# Side-chain substitutions in a minibinder for an Hsp70 family protein

The target was an Hsp70 family protein from Campylobacterales, possibly a single domain of it.

Target sequence: GLSDSEIEKMVKDAELHKEEDARKKEVIEARNQADSLAHQTQKSLDEHKTNLNENDANEIQNAINALKECVKNDNATKVELEDKTKLLAQAAQKLGEAMANKNNAEQPKKKDDDVIDAEVE

Starting minibinder sequence: SDDVAFIAYILFMLIAIESGSEEALRLAREVRRNSLDEGELRRELREFRRRFGGNPRFRKRFRLFEKILS

The predicted pose of the binder on its target:
């Protein structure tokens, strides 16, 4: 069997490996989420571009492109990936609003029940 | 629909990044993996609105919810 000293060294080495793997996992997760947002936003932009003015569509496209470049950078940090992801998500809120307004405009959201906000307790 | 999923993903990602919420990060992963149907997504969005709707930092983001959930 292994000596107590050998066992202690194996445990320490395993802990260092676990910590390194955790840091690598965080970057991989940030990269995967950044990549997914860029692709999903591109799809939604292509489908709904006609509901946006040209300036908003260009802003969103530019943010998509910048995030895709960050994703391609093997040296990108978790912080860099998350910052670009946040900027894209913020820009994409206008796209989300256009998507929501189209759905609401095509369906009457009002029924007789819409006035039930009075005195219900 | 794909609209609710996209909006949910944006919201969960923003909350996760801005607040460090592990639950928001978990939900963002579930949306990315397409593991929630629309009913489940709407339920999670309503719960987040209930828990975080009073936070002024996120109020603009929940305005989008109102349009989708109404």
């Amino acid at each position: 069997g292994l000596s107590d000293s050998e066992i202690e060294k194996m445990v320490k080495d395993a802990e260092l490996h676990k910590e390194e793997d955790a840091r690598k996992k965080e970057v991989i997760e940030a990269r995967n989420q950044a990549d997914s947002l860029a692709h999903q936003t591109q799809k939604s932009l292509d489908e709904h571009k006609t509901n946006l003015n040209e300036n908003d569509a260009n802003e969103i496209q530019n943010a998509i492109n910048a995030l895709k470049e960050c994703v391609k950078n093997d040296n990108a940090t978790k912080v860099e990936l998350e910052d670009k992801t946040k900027l894209l998500a913020q820009a994409a809120q206008k796209l989300g609003e256009a998507m929501a307004n189209k759905n609401n405009a095509e369906q009457p959201k009002k029924k007789d029940d819409d006035v039930i906000d009075a005195e219900v307790e | 629909s794909d609209d609710v999923a996209f909006i949910a993903y944006i919201l969960f990602m923003l909350i996760a990044i801005e607040s460090g919420s592990e639950e928001a990060l978990r939900l963002a992963r579930e949306v990315r993996r397409n593991s929630l149907d629309e009913g489940e997504l709407r339920r999670e969005l309503r719960e987040f609105r209930r828990r975080f709707g009073g936070n002024p930092r996120f109020r603009k983001r929940f305005r989008l919810f109102e349009k989708i959930l109404s």

Every structure and binding outcome described here came from prediction, and none from measurement.

## The contact faces of helices 1, 2 and 4

The first mutant, I17Q/E18S, was predicted to bind far worse than the starting design. In the binder's helix 1, Ile17 had rested against target Glu82, Thr85 and Lys86, and Glu18 had also touched Lys86. The mutant could not be placed reliably on the target. Charged residues such as lysine offer nonpolar carbon along their stems, so losing the isoleucine that covered those stems may have been costly, although the two substitutions were not separated.

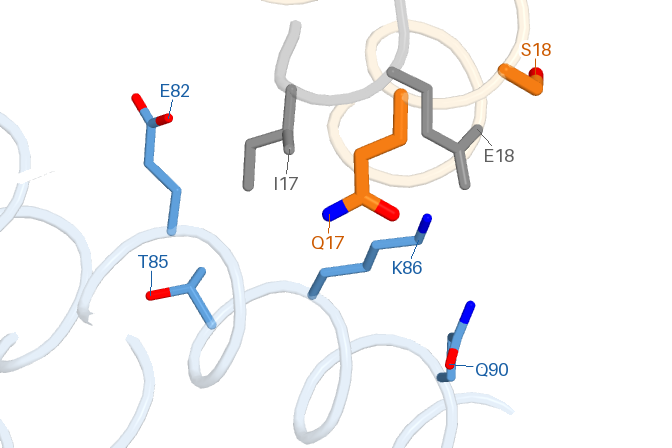
I17Q/E18S beside target Glu82, Thr85, Lys86 and Gln90, with old side chains in gray, new ones in orange and target residues in blue. The close-ups each come from a single predicted structure, whose polar contacts are dashed; the discussion ignores those that don't recur across predictions.

R32H/L64Q also came out behind the starting design in the prediction, by a smaller margin. Binder Arg32, in helix 2, had lain against target Asn32, Gln33 and Ser36; histidine kept the latter two and hydrogen-bonded to Ser36. In helix 4, Leu64 had covered target Gly96 and Glu97, whereas glutamine only grazed Glu97. The binder shifted, and its Tyr9 and Met13 lost contacts, which may have outweighed the new bond.

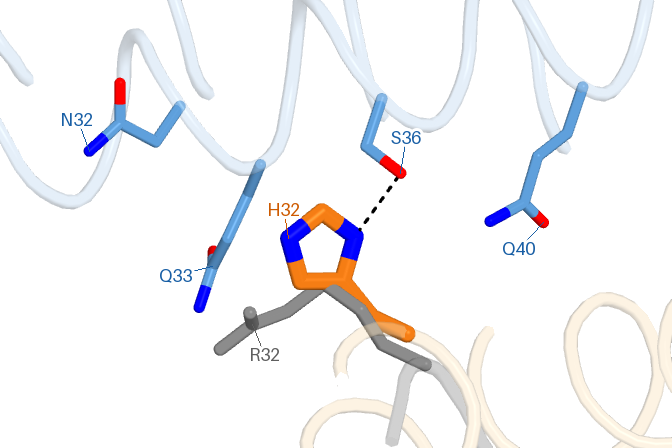
R32H with target Asn32, Gln33, Ser36 and Gln40.

The calculation strongly disfavored F6W/L64R. Binder Phe6, early in helix 1, had occupied a site lined by target Gln40, Thr41, Ser44, Leu95 and Met99. With a larger ring there and a charged side chain replacing Leu64, no dependable binding arrangement emerged. Crowding was plausible, but either substitution could have been responsible.

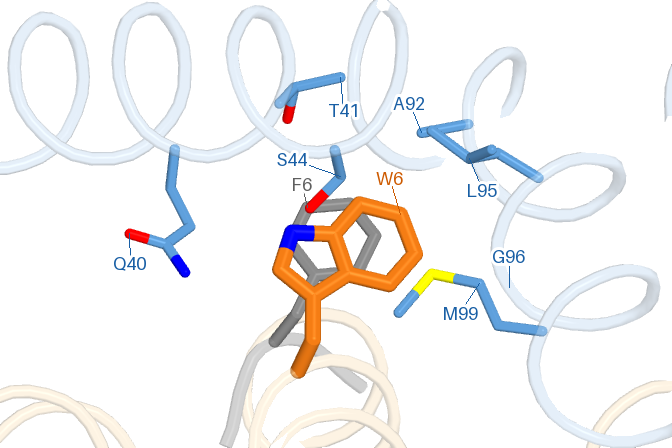
F6W among target Gln40, Thr41, Ser44, Ala92, Leu95, Gly96 and Met99.

R32N was predicted to bind better and became the incumbent, the best design so far and the parent of subsequent mutants. Where arginine had simply leaned on the target, asparagine hydrogen-bonded to the backbone and side chain of target Gln33 and to Ser36. Its short amide can both donate and accept hydrogen bonds, which probably suited this polar patch. In helix 1, binder Ile7 gained contact with target Met99 and Ala100, and Met13 with Lys86, while Tyr9 gave up its links to Gln33, Ser36 and Gln40.

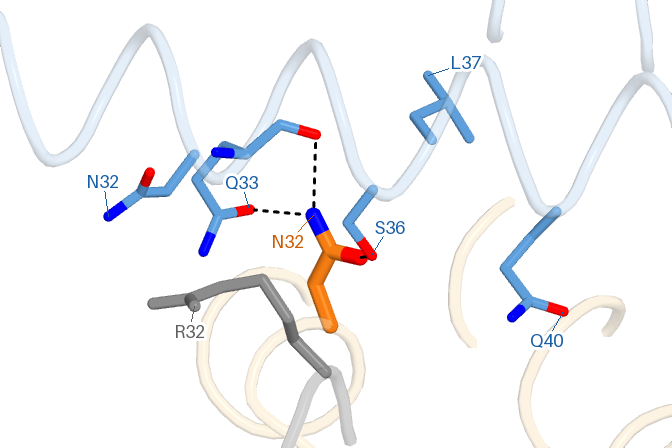
R32N with target Asn32, Gln33, Ser36, Leu37 and Gln40.

F6Y/L64H left predicted binding about level with the incumbent and was not retained. The pose, however, was different. Binder Phe6 had touched target Thr41, Ser44, Leu95 and Met99, but tyrosine lay against Glu82. Leu64 had touched target Glu97, while histidine found no consistent partner. The tie therefore said little about whether tyrosine could fit the original phenylalanine site.

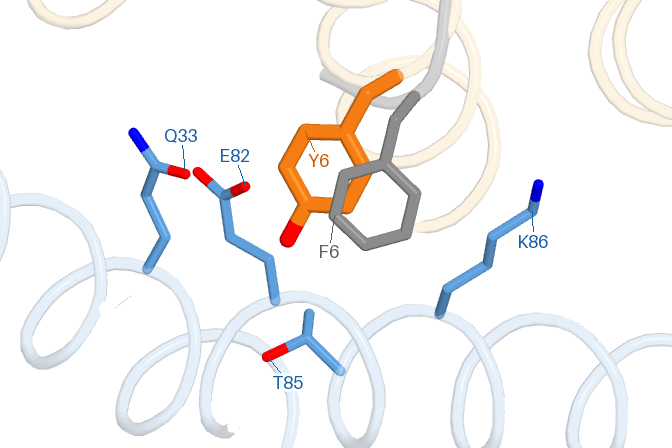
F6Y near target Gln33, Glu82, Thr85 and Lys86, with the old binder superimposed on the new pose.

## Polar contacts and the start of helix 1

N32L/R61V was a poorer predicted binder than the R32N incumbent. Leucine still touched target Gln33 but could not make the side-chain hydrogen bonds of binder Asn32. Likewise, Arg61 in helix 4 had hydrogen-bonded to target Gln93, and valine offered only nonpolar contact. Other polar links disappeared too, including a salt bridge from binder Arg33 to target Glu29. Both substitutions exchanged hydrogen bonding for simple contact, apparently a poor trade overall.

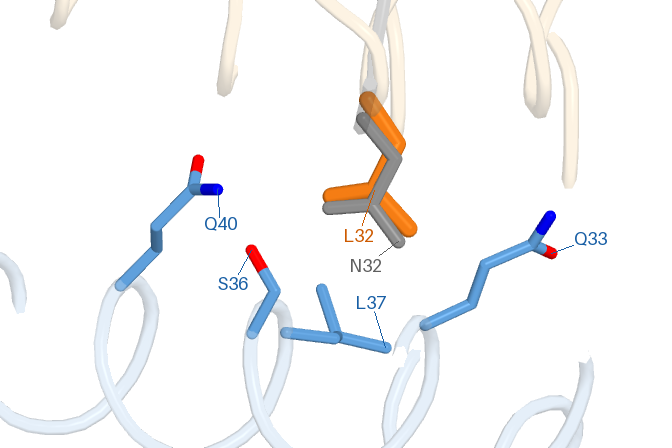
N32L with target Gln33, Ser36, Leu37 and Gln40.

R61T, made alone, was expected to hurt binding greatly. Threonine scarcely reached target Gln93, and the hydrogen bond was lost. So were the salt bridge from binder Asp2 to target Lys43 and the bond from the backbone of binder Arg29 to target Gln33. Valine and threonine are both short and branched, so the likely lesson was that position 61 needed reach as well as polarity. The distant losses suggested that the whole binder had settled slightly differently.

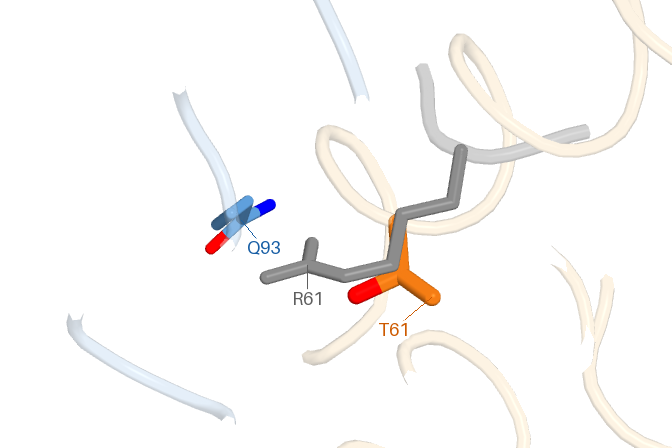
R61T opposite target Gln93.

D3H fell far behind the incumbent in the prediction. Binder Asp3, at the start of helix 1, had touched target Met99 while lying close to the like charge of Glu47. Histidine removed that apparent repulsion, kept Met99 and added contact with Asn103. Yet the binder moved, gaining some contacts along helix 1 but losing the Asp2 salt bridge and the contacts of Ile7 with target Ala100 and Met13 with target Lys86. Aspartate often stabilizes the first turn of a helix, which may have mattered more than the nearby charge.

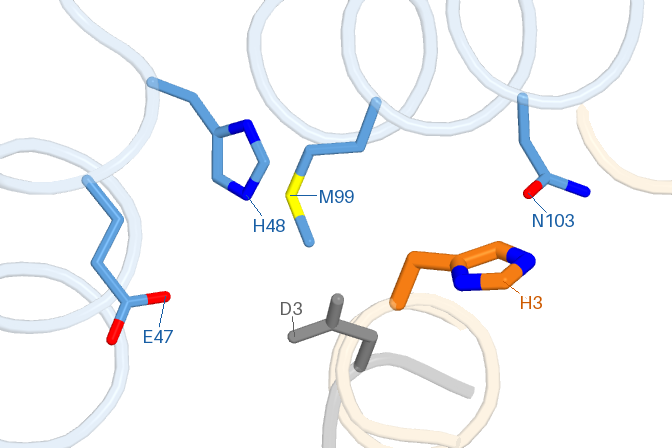
D3H with target Glu47, His48, Met99 and Asn103.

F6W on its own was predicted to bind worse. Compared with phenylalanine, tryptophan kept target Thr41, Leu95 and Met99, added Gln40, Ala92 and Gly96, and hydrogen-bonded to Thr41. It no longer touched Ser44, and binder Ile68 lost contact with target Ala100. These contacts did not readily explain the result, though the larger ring may have disturbed the fit elsewhere.

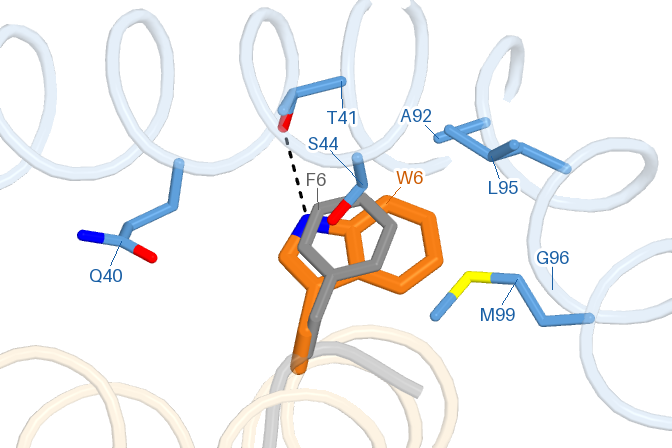
F6W with target Gln40, Thr41, Ser44, Ala92, Leu95, Gly96 and Met99.

N32S was heavily disfavored by the calculation. Serine only brushed target Gln33, Ser36 and Gln40, and reproduced none of the hydrogen bonds of asparagine. Neighboring binder Arg29 lost its hold on target Gln33, and binder Arg33 its salt bridge to target Glu29. Polarity alone seemed insufficient, probably because the hydroxyl was too short to bridge the same partners.

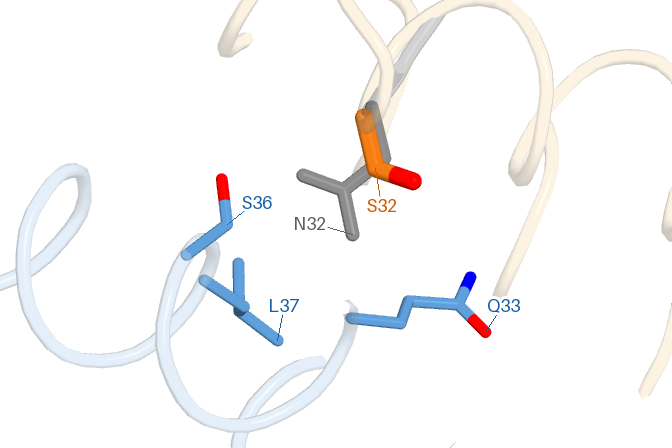
N32S with target Gln33, Ser36 and Leu37.

N32F, too, was a much poorer predicted binder. The ring lay against target Gln33 and Ser36 without hydrogen-bonding to either, and the Asp2 salt bridge and the Arg29 backbone bond were again lost from the binder. Taken together, the substitutions at position 32 suggested that neither bulk nor a polar group sufficed, and that the length and geometry of the asparagine amide mattered.

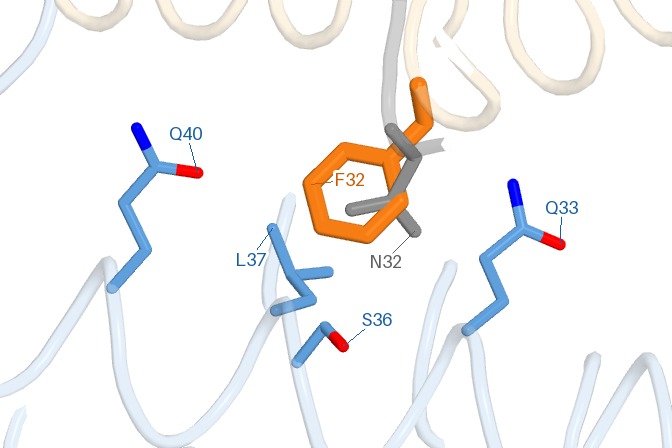
N32F with target Gln33, Ser36, Leu37 and Gln40.

## Helix 4 and the middle of helix 1

L64K was favored by the calculation and joined R32N in the incumbent. Leucine had merely touched target Glu97; lysine preserved that contact and added a salt bridge. Binder Phe65 came to rest against target Gly96 and Glu97, while Lys67 lost a hydrogen bond to target Asn101. Lysine probably suited the site because it combines a nonpolar stem with a positive tip. Arginine had appeared here only alongside F6W, itself unfavorable alone, so charge had not been fairly tested earlier.

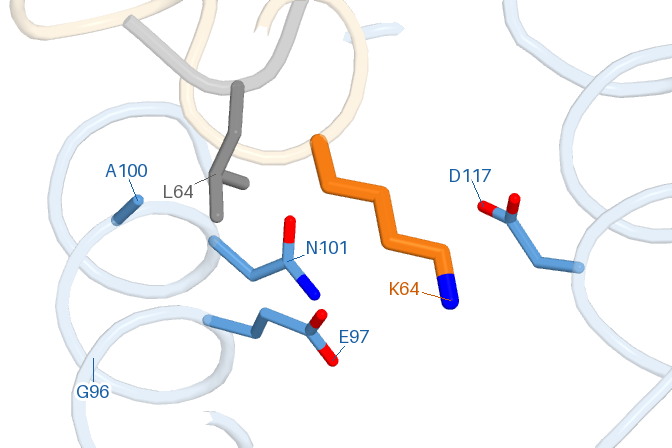
L64K with target Gly96, Glu97, Ala100, Asn101 and Asp117.

I10L/L14V came out ahead of that design in the prediction, and both substitutions were carried forward. Binder Leu10 touched target Ala89 and Ala92, as isoleucine had, and its backbone gained a hydrogen bond to Gln93. Leu14 had touched target Gln90 and Gln93, whereas the smaller valine kept only Gln93. In helix 4, the Lys64 backbone bonded to target Asn104, and Phe65 moved from target Gly96 and Glu97 to Ala100. Reshaping these nonpolar side chains may have seated the helices more favorably, but neither substitution could be credited alone.

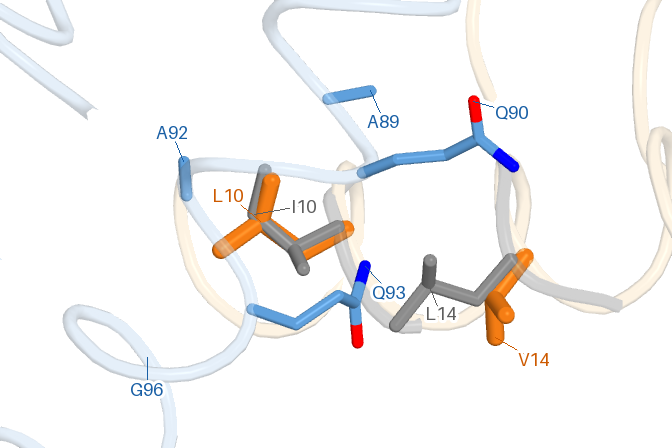
I10L/L14V with target Ala89, Gln90, Ala92, Gln93 and Gly96.

K67R made essentially no difference to predicted binding, and lysine was kept. Binder Lys67, near the end of helix 4, had hydrogen-bonded to the backbone of target Asn103 and touched Asn104. Arginine made only glancing contact with Asn103, while binder Phe65 regained target Gly96 and Glu97. Either the changes offset one another or this peripheral position contributed little.

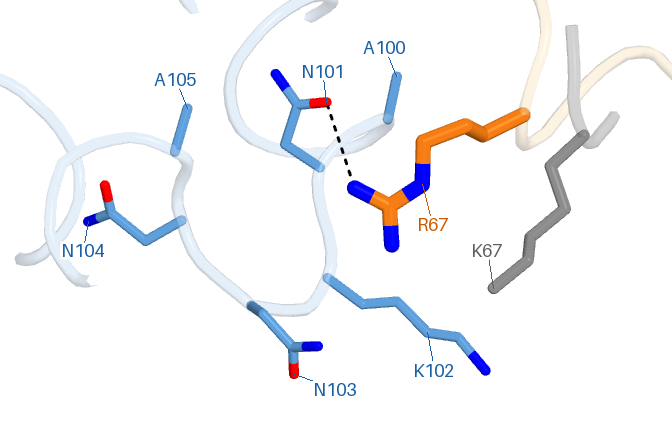
K67R beside the target segment from Ala100 to Ala105.

## The nonpolar face of helix 1 and its neighbors

Y9F/L10M was predicted to bind far worse than the incumbent. Binder Tyr9 had rested against target Leu37, and Leu10 against Ala89 and Ala92. With the tyrosine hydroxyl removed and leucine replaced by the more flexible methionine, the prediction settled on no trustworthy complex. Both substitutions looked conservative, and the earlier contacts did not reveal which was costly.

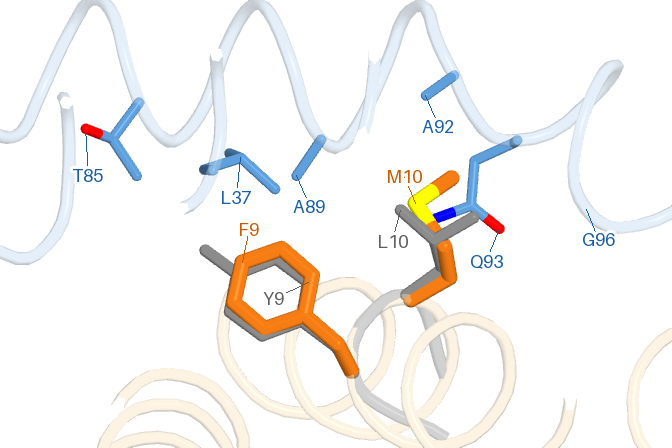
Y9F/L10M superimposed on the incumbent's pose, with target Leu37, Thr85, Ala89, Ala92, Gln93 and Gly96.

The calculation also strongly disfavored F6L/L10K, whose position on the target was left uncertain. Leucine had less surface than binder Phe6 with which to fill the site by target Leu95 and Met99. Lysine would have brought a charge to target Ala89 and Ala92, whose methyl groups could not compensate it. Either effect could have undermined the fit.

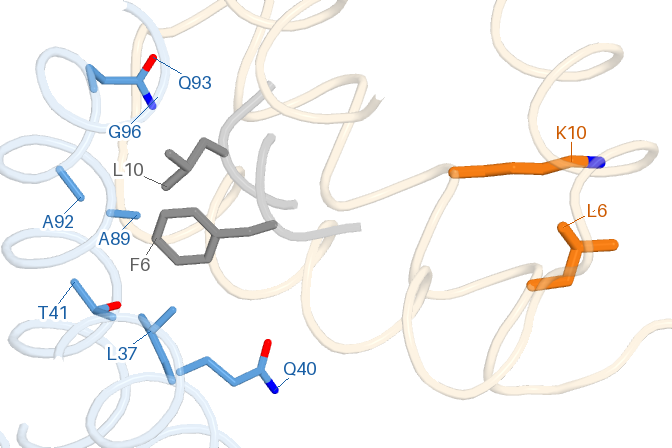
F6L/L10K superimposed on the incumbent's pose, with target Leu37, Gln40, Thr41, Ala89, Ala92, Gln93 and Gly96.

L10H/R29K was expected to hurt binding severely, and it too yielded no reliable placement. Binder Arg29, in helix 2, had formed a salt bridge with target Glu82 and lain against Gln33, bonding to it through the backbone. Lysine preserved the charge but not the reach or broad, flat tip of arginine. Histidine, meanwhile, would have set a polar ring against the two target alanines that Leu10 had covered. The effects could not be separated.

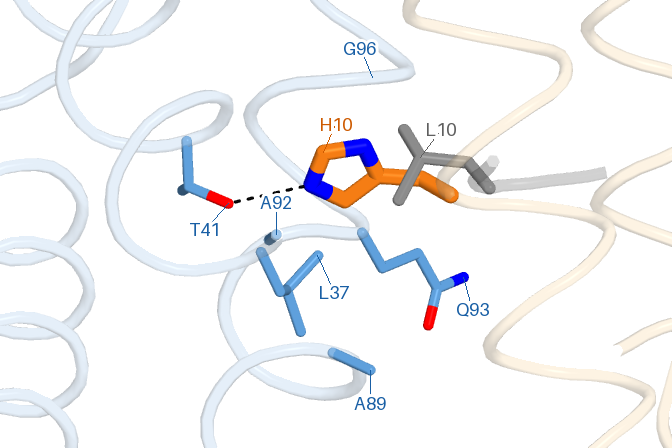
L10H with target Leu37, Thr41, Ala89, Ala92, Gln93 and Gly96.

L10M/R29H was another much poorer predicted binder, although its contacts could be examined. Methionine still touched target Ala89 and Ala92, but the backbone bond to Gln93 was gone. Histidine touched target Gln33 while losing both the backbone bond to it and the Glu82 salt bridge. Binder Phe6 also parted from target Ser44, and Lys64 from Asn104. The loss of these links was a plausible cause, though neither substitution had been tested alone.

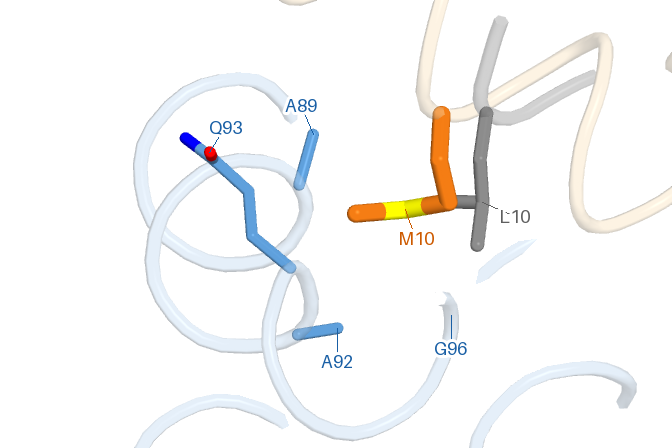
L10M with target Ala89, Ala92, Gln93 and Gly96.

D3I came out far behind in the prediction. Isoleucine might have complemented target Met99 and avoided the like charge of Glu47, yet no convincing complex was obtained. As with histidine, the contacts of binder Asp3 did not account for the penalty, and a role for aspartate in stabilizing the start of the helix remained a possible explanation.

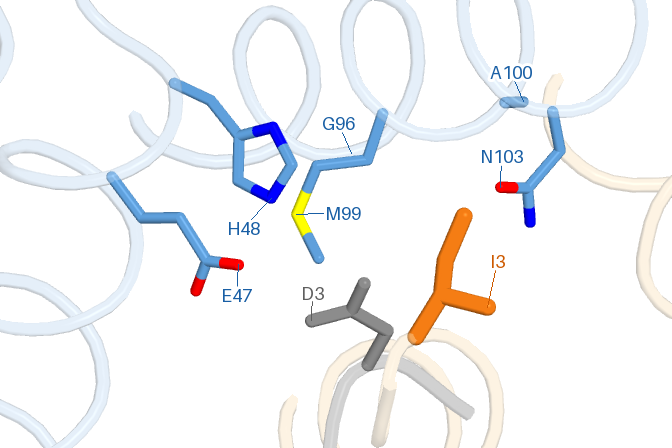
D3I with target Glu47, His48, Gly96, Met99, Ala100 and Asn103.

## The complete interface

The best design overall carried I10L/L14V/R32N/L64K. It was predicted to bind far better than the starting design, and its interface was modelled with confidence.

Final minibinder sequence: SDDVAFIAYLLFMVIAIESGSEEALRLAREVNRNSLDEGELRRELREFRRRFGGNPRFRKRFRKFEKILS

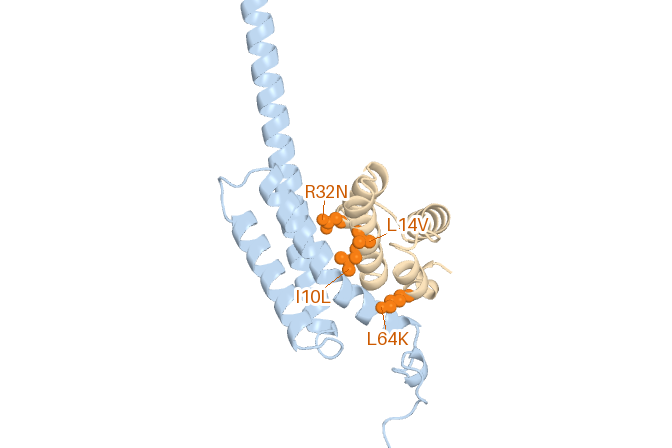
The final complex, with the target in pale blue, the binder in pale orange and the side chains that differ from the start as orange spheres.

The predictions favored a closely fitted nonpolar face on binder helix 1. Phenylalanine at position 6 lay against target Leu95 and Met99, leucine at 10 against Ala89 and Ala92, valine at 14 against Gln93, and isoleucine at 17 against Lys86 and Gln90. The evidence for positions 10, 14 and 17 came only from paired substitutions.

Around that face, the predictions favored polar side chains of the right reach: binder Asn32 for target Gln33, Ser36 and Gln40, binder Arg61 for target Gln93, and binder Lys64 for target Glu97. Arginine at binder position 29, paired with target Glu82, was supported less directly, while position 67 accepted lysine or arginine.

The calculations argued against tryptophan at binder position 6, serine or nonpolar groups at 32, short side chains at 61 and, more tentatively, polar or charged groups at 10. They also favored keeping binder Asp3 despite its closeness to target Glu47. For this target, neither adding contacts nor removing an apparent repulsion was enough to improve predicted binding.